# Tuning an antibody against a Reyranella AsmA-like domain

The surface covered by this antibody took in several strands, a short stretch of helix and the loops beside them, mixing charged side chains with a few hydrophobic ones. It belongs to an AsmA-like C-terminal domain-containing protein from Reyranella.

Target sequence: MRGTGRLAGSDGQAFGPADYDVDGYLMNTGRVVASGELRMPAEALTLAFGRNDLRLFTEDLGVLTVRFSGKRQNPNEEAAHIDVTEGLPPAKKWRH

Starting antibody Fv: VH: EVQLVESGGGLVQPGGSLRLSCAASGLHTQQQHDRWVRQAPGKGLEWVSLINQLDKTYYADSVKGRFIISRHNSKNILYLQMNSLRAEDTAVYFCARYDSDTNKTVWGQGTAVTVSA VL: DIQLTQSPSFLSASVGDRVTITCRASQGIDIDLAWYQQKPGRAPKLLIYAAKILASGVPSRFSGSGSGTVFTLTISSLQPEDFATYYCQQLYKPPYTFGQGTKLEIK

Co-folded model of the target and the binder:
């Protein structure tokens, strides 16, 4: 699943535009989750990194709850790994 | 509950200086997103200044070069150093902080600054 | 700097009325707009962020819409506690300017 969106925190702080490229799968609990990459300007990624209240407002998938995974050691990188924990459409919609 | 308390307001002559303080109760972090907003008597809100999680600072054009936002991380205090004060700086000054424990912005109750001859 | 212009600047309405407040930006700001409520002598309270998302604890009678340059705040059925001044704020780029405000008074 690839697309564009805007990243924001629940306090209203805007982090700006982002491109996402994530792979989704169905959990044993029936939940759908995804993981992959978020691309944004490097400063925006650094400002958002470590927050646990992030939402990605996508053009195509609606509002996704996202979390960064791993460690950010290079502040000039414009990509970071994310997990999508909530807001994905049903698994049947993004298969194939 | 996190609370913010502003202090340091008062009456000052044009050209004078004041330093506002905003003390926070609760957990402390150096990477908070902090800002000052002011409101002149009977007027609307005006964004004044911001210090982000990377310690980058931003200012409204009306205060740039005269005001300095800073913070003391170990004391959990946000500051606004106001220099070369003008009558149009007369306002109630609010501080606001993003609280990473609650994922909400907390506001203080404001401190009044009057710049008058 | 990005200028935000609210309309109307002043609004008189009755309890139970539906009201709409408009915020217009001088340039495109995508969805990076917040709405605040402020009562006299109090700090502002966040109502809406990202143009349309209710902040935690905000009643569902408040809603936001818009993108780009035109945004609206709607209150579907006014309650006595809703009489206040409302501000939009752009969060697209510094300086993060506010609109001039809309004072909502009881008729």
């Amino acid at each position: 699943m690839r697309g564009t969106g805007r990243l924001a925190g629940s306090d209203g702080q805007a982090f700006g535009p982002a491109d996402y490229d994530v792979d989704g799968y169905l959990m044993n609990t029936g939940r759908v989750v995804a993981s992959g990459e978020l691309r944004m300007p490097a400063e925006a990624l650094t400002l958002a990194f470590g927050r646990n209240d992030l939402r990605l407002f996508t053009e195509d998938l609606g509002v996704l709850t996202v979390r960064f995974s791993g460690k950010r050691q290079n502040p000039n990188e414009e990509a970071a790994h994310i997990d999508v924990t909530e807001g994905l459409p049903p698994a049947k919609k993004w298969r194939h | 509950e996190v609370q913010l308390v502003e202090s340091g307001g008062g009456l000052v002559q044009p050209g004078g200086s004041l330093r506002l303080s905003c003390a926070a109760s609760g957990l402390h972090t150096q990477q908070q997103h902090d800002r000052w907003v002011r409101q002149a008597p009977g007027k609307g809100l005006e964004w004044v200044s911001l210090i982000n999680q990377l310690d980058k600072t931003y200012y409204a054009d009306s205060v740039k070069g005269r005001f300095i936002i800073s913070r003391h991380n170990s004391k959990n205090i946000l500051y606004l150093q106001m220099n070369s004060l003008r009558a149009e700086d007369t306002a109630v000054y609010f501080c606001a902080r993003y609280d990473s424990d609650t994922n909400k912005t907390v506001w203080g109750q404001g401190t009044a600054v009057t710049v008058s001859a | 700097d990005i200028q935000l212009t609210q309309s109307p600047s002043f609004l008189s309405a009755s309890v139970g009325d539906r009201v709409t407040i408009t915020c217009r930006a001088s340039q495109g700001i995508d969805i990076d707009l917040a709405w605040y409520q402020q009562k006299p002598g109090r700090a502002p309270k966040l109502l809406i962020y990202a143009a349309k998302i209710l902040a935690s604890g905000v009643p569902s009678r408040f809603s936001g819409s818009g993108s780009g340059t035109v945004f609206t705040l709607t209150i579907s059925s006014l309650q006595p506690e809703d009489f206040a001044t409302y501000y939009c704020q752009q969060l697209y780029k510094p300086p993060y300017t506010f609109g001039q405000g809309t004072k909502l008074e009881i008729k």

Every structure and outcome here was computed, not measured. H: and L: mark the antibody's heavy and light chains, and residues without a prefix are the target's. Numbering runs sequentially along each chain.

## Trial 1: H:Tyr58, L:Ile53 and L:Tyr92

This trial changed H:tyrosine 58 to leucine, L:isoleucine 53 to tryptophan and L:tyrosine 92 to aspartate. The variant was predicted to bind better than the starting design.

In CDR-L2, isoleucine had touched only Phe57, whereas the broad tryptophan ring covered Arg55, Phe57 and Val63. L:Asp92 turned a glancing contact with Arg6 into a salt bridge. H:Leu58 gave up a faint touch on Glu43, and elsewhere H:Arg35 paired with Asp11. No single mutation could be credited, and all three were carried forward.

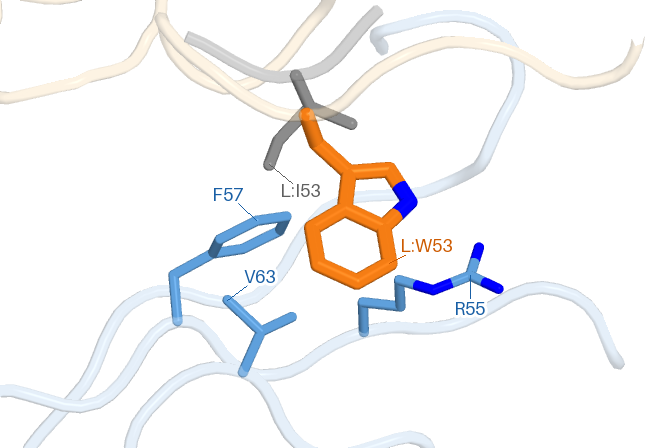
L:isoleucine 53 to tryptophan beside Arg55, Phe57 and Val63, with the old side chain gray, the new one orange and the target blue. Throughout, dashed lines are the polar contacts of just the one model drawn; the text counts only contacts that most of the models share.

## Trial 2: H:Arg35, H:Leu50 and L:Tyr49

With H:arginine 35 to valine, H:leucine 50 to tyrosine and L:tyrosine 49 to isoleucine, the predicted grip loosened sharply.

Valine could not keep the salt bridge to Asp11. The framework residue L:Tyr49 had lain across Ala8, Gly9, Ser10, Gly12 and Phe57 while hydrogen bonding to Arg55, and isoleucine reached only Ser10 and Gly12. A new hydrogen bond from H:Tyr50 to Gln13 apparently could not offset these losses.

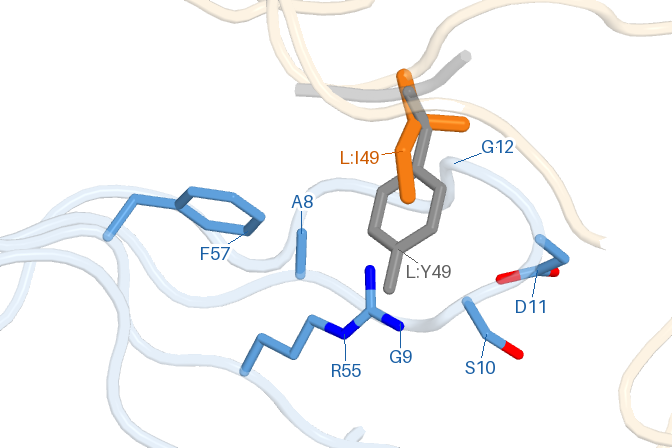
L:tyrosine 49 to isoleucine near Ala8 through Gly12, Arg55 and Phe57.

## Trial 3: H:Ser100

In computed binding, H:serine 100 to aspartate was a large step backward.

This CDR-H3 serine had only brushed Gly50, Arg51 and Asn52, and aspartate grazed Asn52 alone. More distant contacts with Gln13, Arg6 and Ala8 also disappeared. The added charge may have unsettled the fit, but the local contacts did not explain so large a drop.

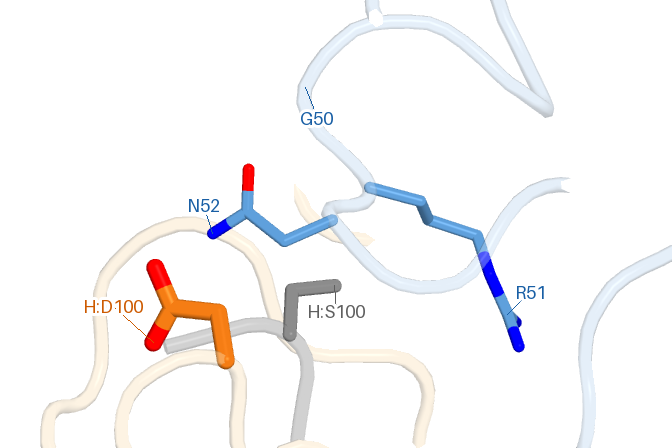
H:serine 100 to aspartate near Gly50, Arg51 and Asn52.

## Trial 4: H:Leu54, H:Thr105 and L:Tyr49

Combining H:leucine 54 to tyrosine, H:threonine 105 to asparagine and L:tyrosine 49 to leucine gave a complex predicted to bind far less tightly than the best design so far.

No reliable binding arrangement emerged. H:Leu54 had rested on Thr46 and H:Thr105 on Asp11. Losing the wide ring of L:Tyr49 was again a plausible cause, though it was not isolated.

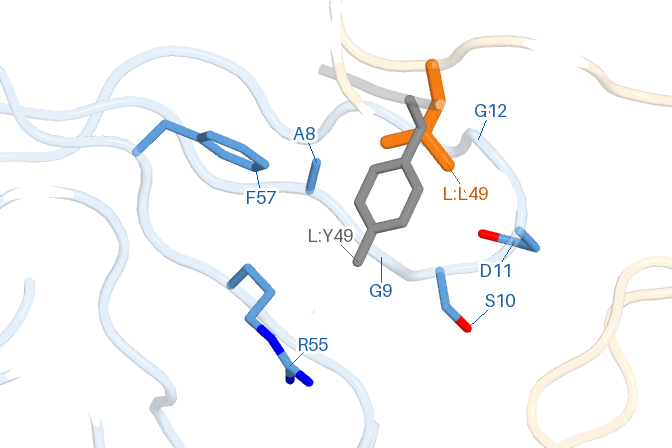
L:tyrosine 49 to leucine near Ala8 through Gly12, Arg55 and Phe57.

## Trial 5: H:Tyr98

The variant taking H:tyrosine 98 to threonine was predicted to bind the target better.

The CDR-H3 tyrosine had touched Asp11, Arg51 and Asp53, hydrogen bonding to the last. Threonine stayed against Asp11 and hydrogen bonded to it instead. Meanwhile H:His33 traded its bond to Gln13 for contact with Arg51, and H:Asn52 bonded to the backbone of Thr46 and Leu47. The smaller side chain probably let the heavy chain settle differently. This mutation was kept.

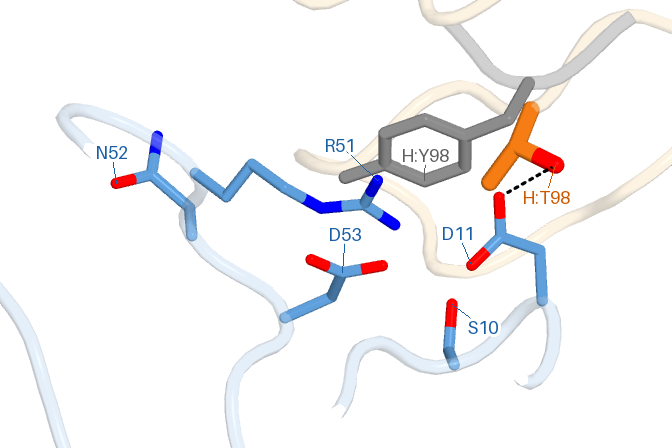
H:tyrosine 98 to threonine among Asp11, Arg51 and Asp53.

## Trial 6: H:Asp101

After H:aspartate 101 to histidine, the modelled grip neither tightened nor loosened appreciably.

Aspartate had hydrogen bonded to Asn52, while histidine found no lasting partner. H:Ser100 also lost some contacts, but H:Asn103 gained a backbone bond to Ser10, perhaps in compensation. Aspartate stayed.

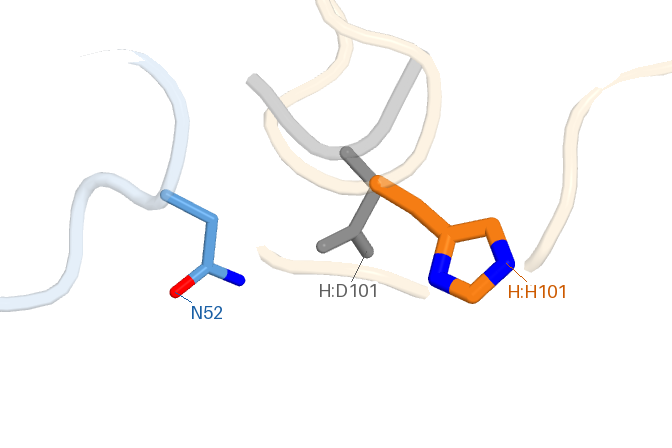
H:aspartate 101 to histidine beside Asn52.

## Trial 7: H:Asn103

For predicted binding, H:asparagine 103 to arginine was neither a clear gain nor a loss.

Both side chains rested against Ser10 and Asp53. Arginine also brought positive charge close to Arg55 and Arg67, which may have cancelled any attraction to Asp53. Asparagine was retained.

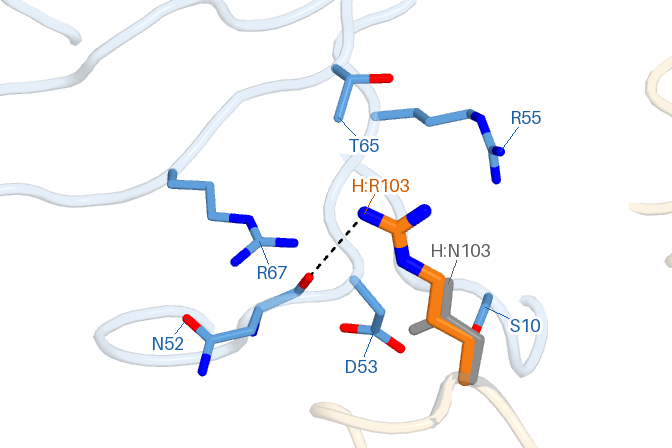
H:asparagine 103 to arginine near Ser10, Asp53, Arg55 and Arg67.

## Trial 8: H:Arg35

Changing H:arginine 35 to glycine left a complex expected to bind far less tightly.

The antibody could no longer be placed with confidence. Glycine has no side chain to pair with Asp11, and as this was the only mutation, it suggested that the arginine and its salt bridge anchored the interface.

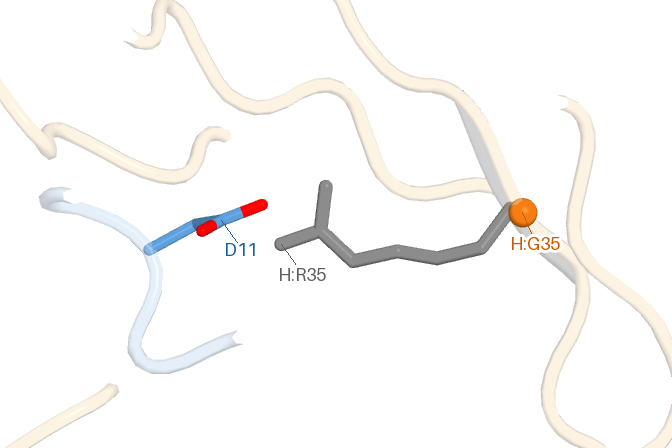
H:arginine 35 to glycine near Asp11, with the variant laid onto the earlier design's pose.

## Trial 9: L:Tyr96

With L:tyrosine 96 to serine, the antibody was predicted to bind worse.

The CDR-L3 tyrosine had leaned on Gln13 and hydrogen bonded to it. Serine also carries a hydroxyl, but was presumably too short to deliver it and made no stable contact. L:Leu91 lost touch with Gly12 as well.

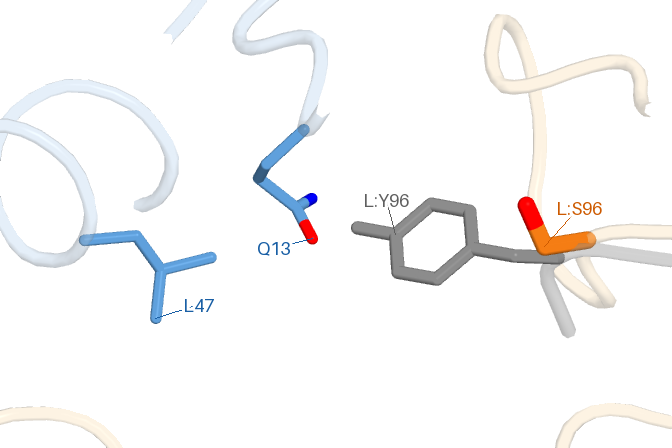
L:tyrosine 96 to serine near Gln13 and Leu47.

## Trial 10: H:Gln31, H:Arg35 and H:Leu54

This trial took H:glutamine 31 to asparagine, H:arginine 35 to histidine and H:leucine 54 to threonine. The computed grip weakened greatly.

The model found no convincing pose. H:Gln31 and H:Leu54 had only skimmed the target, so suspicion fell on H:His35. Shorter than arginine and mostly neutral, histidine would be a poor partner for Asp11.

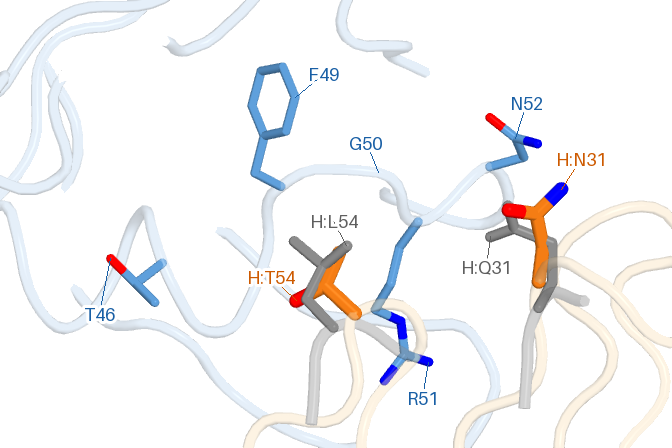
H:glutamine 31 to asparagine and H:leucine 54 to threonine near Thr46 and Phe49 through Asn52.

## Trial 11: H:Thr98, H:Ser100 and L:Ile31

Together, H:threonine 98 to aspartate, H:serine 100 to proline and L:isoleucine 31 to tryptophan were a major predicted setback.

With no dependable pose, each remained a suspect. H:Asp98 would put negative charge beside Asp11. H:Ser100 by now hydrogen bonded to the backbone of Asn52 and Asp53, and proline lacks both its hydroxyl and its amide hydrogen. Tryptophan might crowd Arg6 and Phe57, where L:Ile31 had sat.

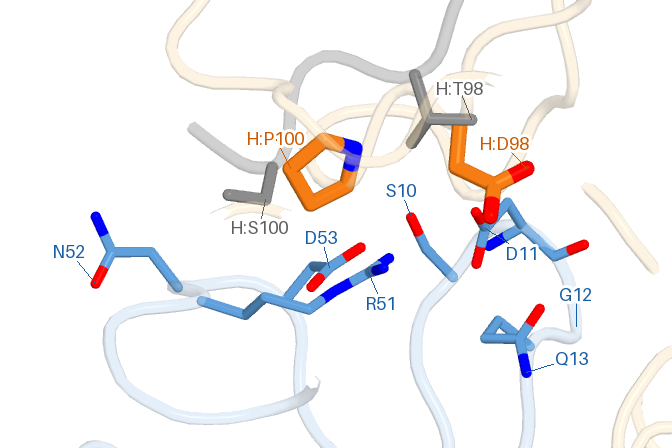
H:serine 100 to proline and H:threonine 98 to aspartate near Asp11 and Arg51 through Asp53, with the variant laid onto the earlier design's pose.

## Trial 12: H:Ser100

The complex carrying H:serine 100 to glycine was predicted to bind less tightly than the best design so far.

Serine had nestled against Arg51 and Asp53 and bonded to the loop's backbone. Glycine only grazed Asn52 and Asp53, although H:Gln31 picked up a bond to the Gly50 backbone. Smallness alone did not seem to be enough here.

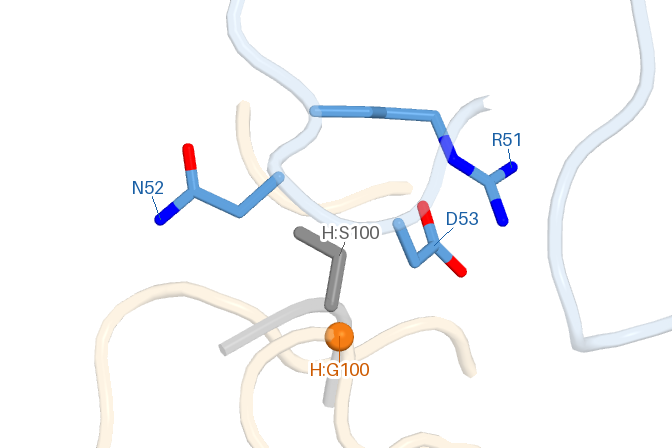
H:serine 100 to glycine beside Arg51, Asn52 and Asp53.

## Trial 13: H:Lys56, L:Trp53 and L:Leu91

The variant with H:lysine 56 to proline, L:tryptophan 53 to proline and L:leucine 91 to tyrosine was expected to bind much worse.

Its position on the target was uncertain. The prolines replaced side chains covering Leu47 and the patch around Phe57, and could have bent their loops. Tyrosine added bulk where leucine had met Gly12, Gln13 and Ala14. These effects could not be separated.

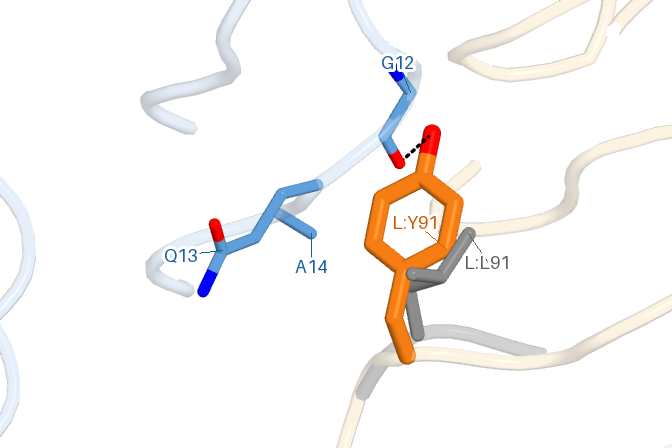
L:leucine 91 to tyrosine beside Gly12, Gln13 and Ala14.

## Trial 14: L:Ile31

On changing L:isoleucine 31 to tyrosine, the predicted grip slackened drastically.

Isoleucine in CDR-L1 had fitted against Arg6 and Phe57, while tyrosine yielded no trustworthy complex. Aromatic rings often pair well with such residues, but this spot probably lacked room, which would also fit the tryptophan result in trial 11.

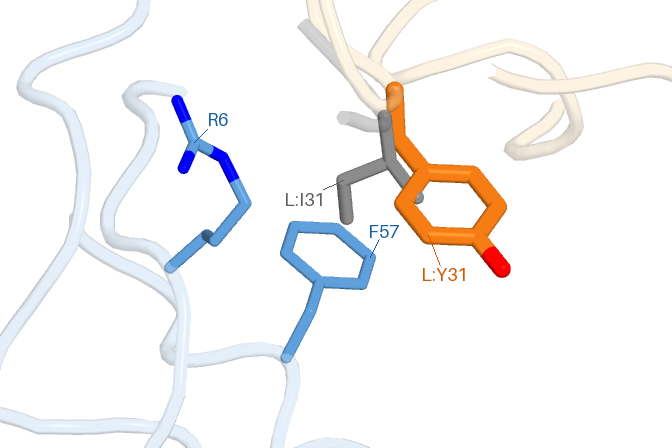
L:isoleucine 31 to tyrosine beside Arg6 and Phe57.

## Trial 15: L:Leu91

In modelled binding, L:leucine 91 to proline was an improvement over the best design so far.

Leucine had simply rested against Gly12, Gln13 and Ala14. Proline kept the Gly12 contact, and its backbone hydrogen bonded to Gln13 and to the backbone of Ala14. Next door, L:Asp92 gained contact with Ala14 and a bond to the Gly16 backbone. The compact, rigid ring probably held CDR-L3 in a matching shape, and it was carried forward.

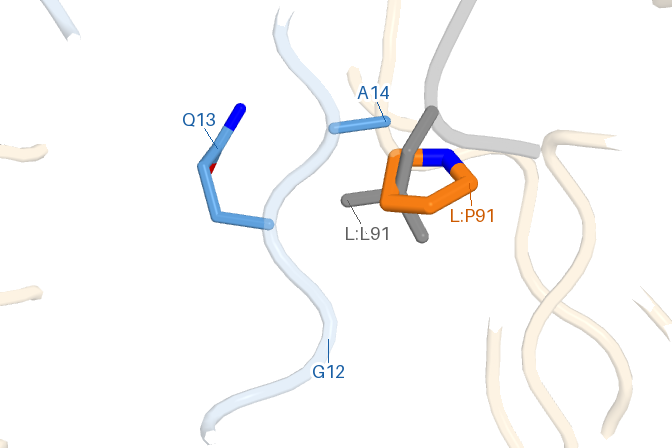
L:leucine 91 to proline beside Gly12, Gln13 and Ala14.

## Trial 16: L:Tyr49

With L:tyrosine 49 to glutamate, the complex was computed to bind far less tightly.

No credible pose remained. Glutamate might in principle pair with Arg55, but like isoleucine and leucine it has no flat ring to spread over Ala8, Gly9, Ser10, Gly12 and Phe57. That shared absence likely mattered.

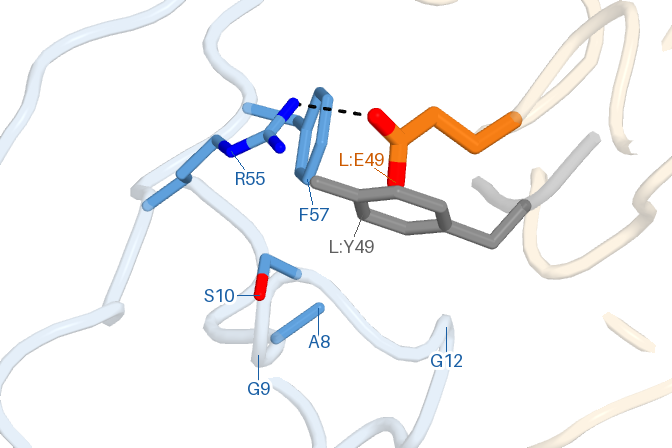
L:tyrosine 49 to glutamate near Ala8, Gly9, Ser10, Gly12, Arg55 and Phe57.

## Trial 17: H:Asn52, H:Asp101 and L:Tyr96

Taking H:asparagine 52 to arginine, H:aspartate 101 to glutamate and L:tyrosine 96 to asparagine produced a variant predicted to bind far worse.

Its placement was unresolved. All three original residues had made hydrogen bonds: H:Asn52 to the backbone of Thr46 and Leu47, H:Asp101 to the target's Asn52, and L:Tyr96 to Gln13. Such bonds depend on reach, and every replacement altered side-chain length, though none could be singled out.

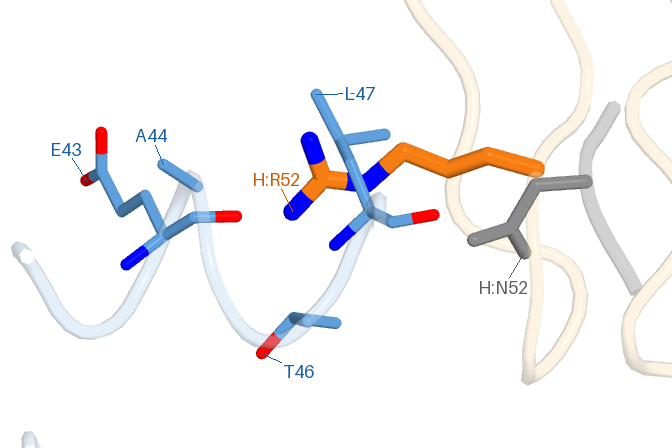
H:asparagine 52 to arginine near Glu43, Ala44, Thr46 and Leu47, with the variant laid onto the earlier design's pose.

## Trial 18: H:Ser100

With H:serine 100 to threonine, the predicted grip stayed about the same.

Threonine preserved the packing against Arg51 and Asp53 and made backbone hydrogen bonds with Asn52 and Asp53, while H:Lys56 slipped off Leu47. Alongside the aspartate and glycine results, this suggested a preference for a small, neutral hydroxyl side chain. Serine remained.

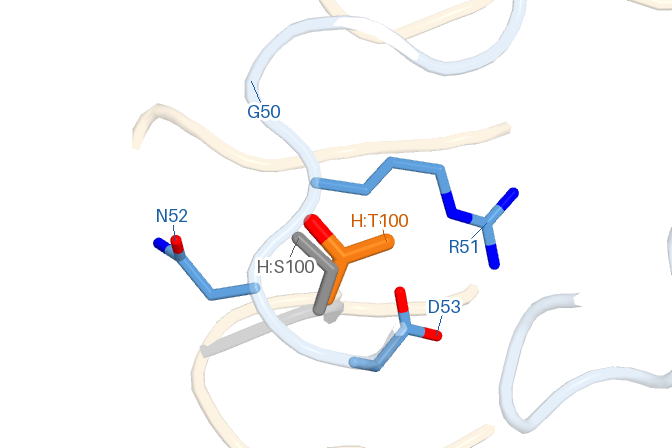
H:serine 100 to threonine beside Gly50 through Asp53.

## What this target wants

The best design overall came from trial 15 and carried H:Leu58, H:Thr98, L:Trp53, L:Pro91 and L:Asp92. It was predicted to bind far better than the starting antibody, with a confidently modelled interface.

Final design: VH: EVQLVESGGGLVQPGGSLRLSCAASGLHTQQQHDRWVRQAPGKGLEWVSLINQLDKTLYADSVKGRFIISRHNSKNILYLQMNSLRAEDTAVYFCARTDSDTNKTVWGQGTAVTVSA VL: DIQLTQSPSFLSASVGDRVTITCRASQGIDIDLAWYQQKPGRAPKLLIYAAKWLASGVPSRFSGSGSGTVFTLTISSLQPEDFATYYCQQPDKPPYTFGQGTKLEIK

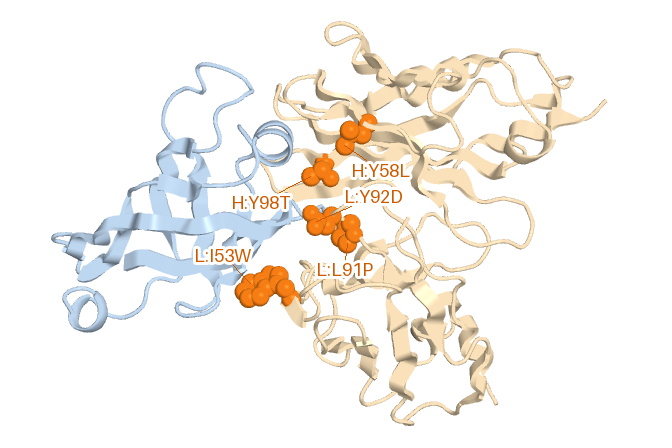
The whole final complex, with the target pale blue, the antibody pale orange and side chains that differ from the start as orange spheres.

Around the Ser10 to Ala14 loop, the predictions favored arginine at H:35 and a short hydrogen-bonding threonine at H:98, both facing Asp11. They also favored a flat tyrosine at L:49, a tyrosine reaching Gln13 from L:96, and proline at L:91 for backbone pairing.

On the strands, the favored design met Arg6 with aspartates at L:30, L:32 and L:92, and covered Phe57 with a compact isoleucine at L:31 and tryptophan at L:53, although L:Trp53 and L:Asp92 were never tested alone. The Arg51 to Asp53 loop suited serine or threonine at H:100, while H:101 and H:103 each tolerated a substitution without predicted gain.

The predictions argued against removing H:Arg35, replacing the ring at L:49, shortening L:Tyr96, putting a bulky aromatic at L:31, or placing aspartate or glycine at H:100.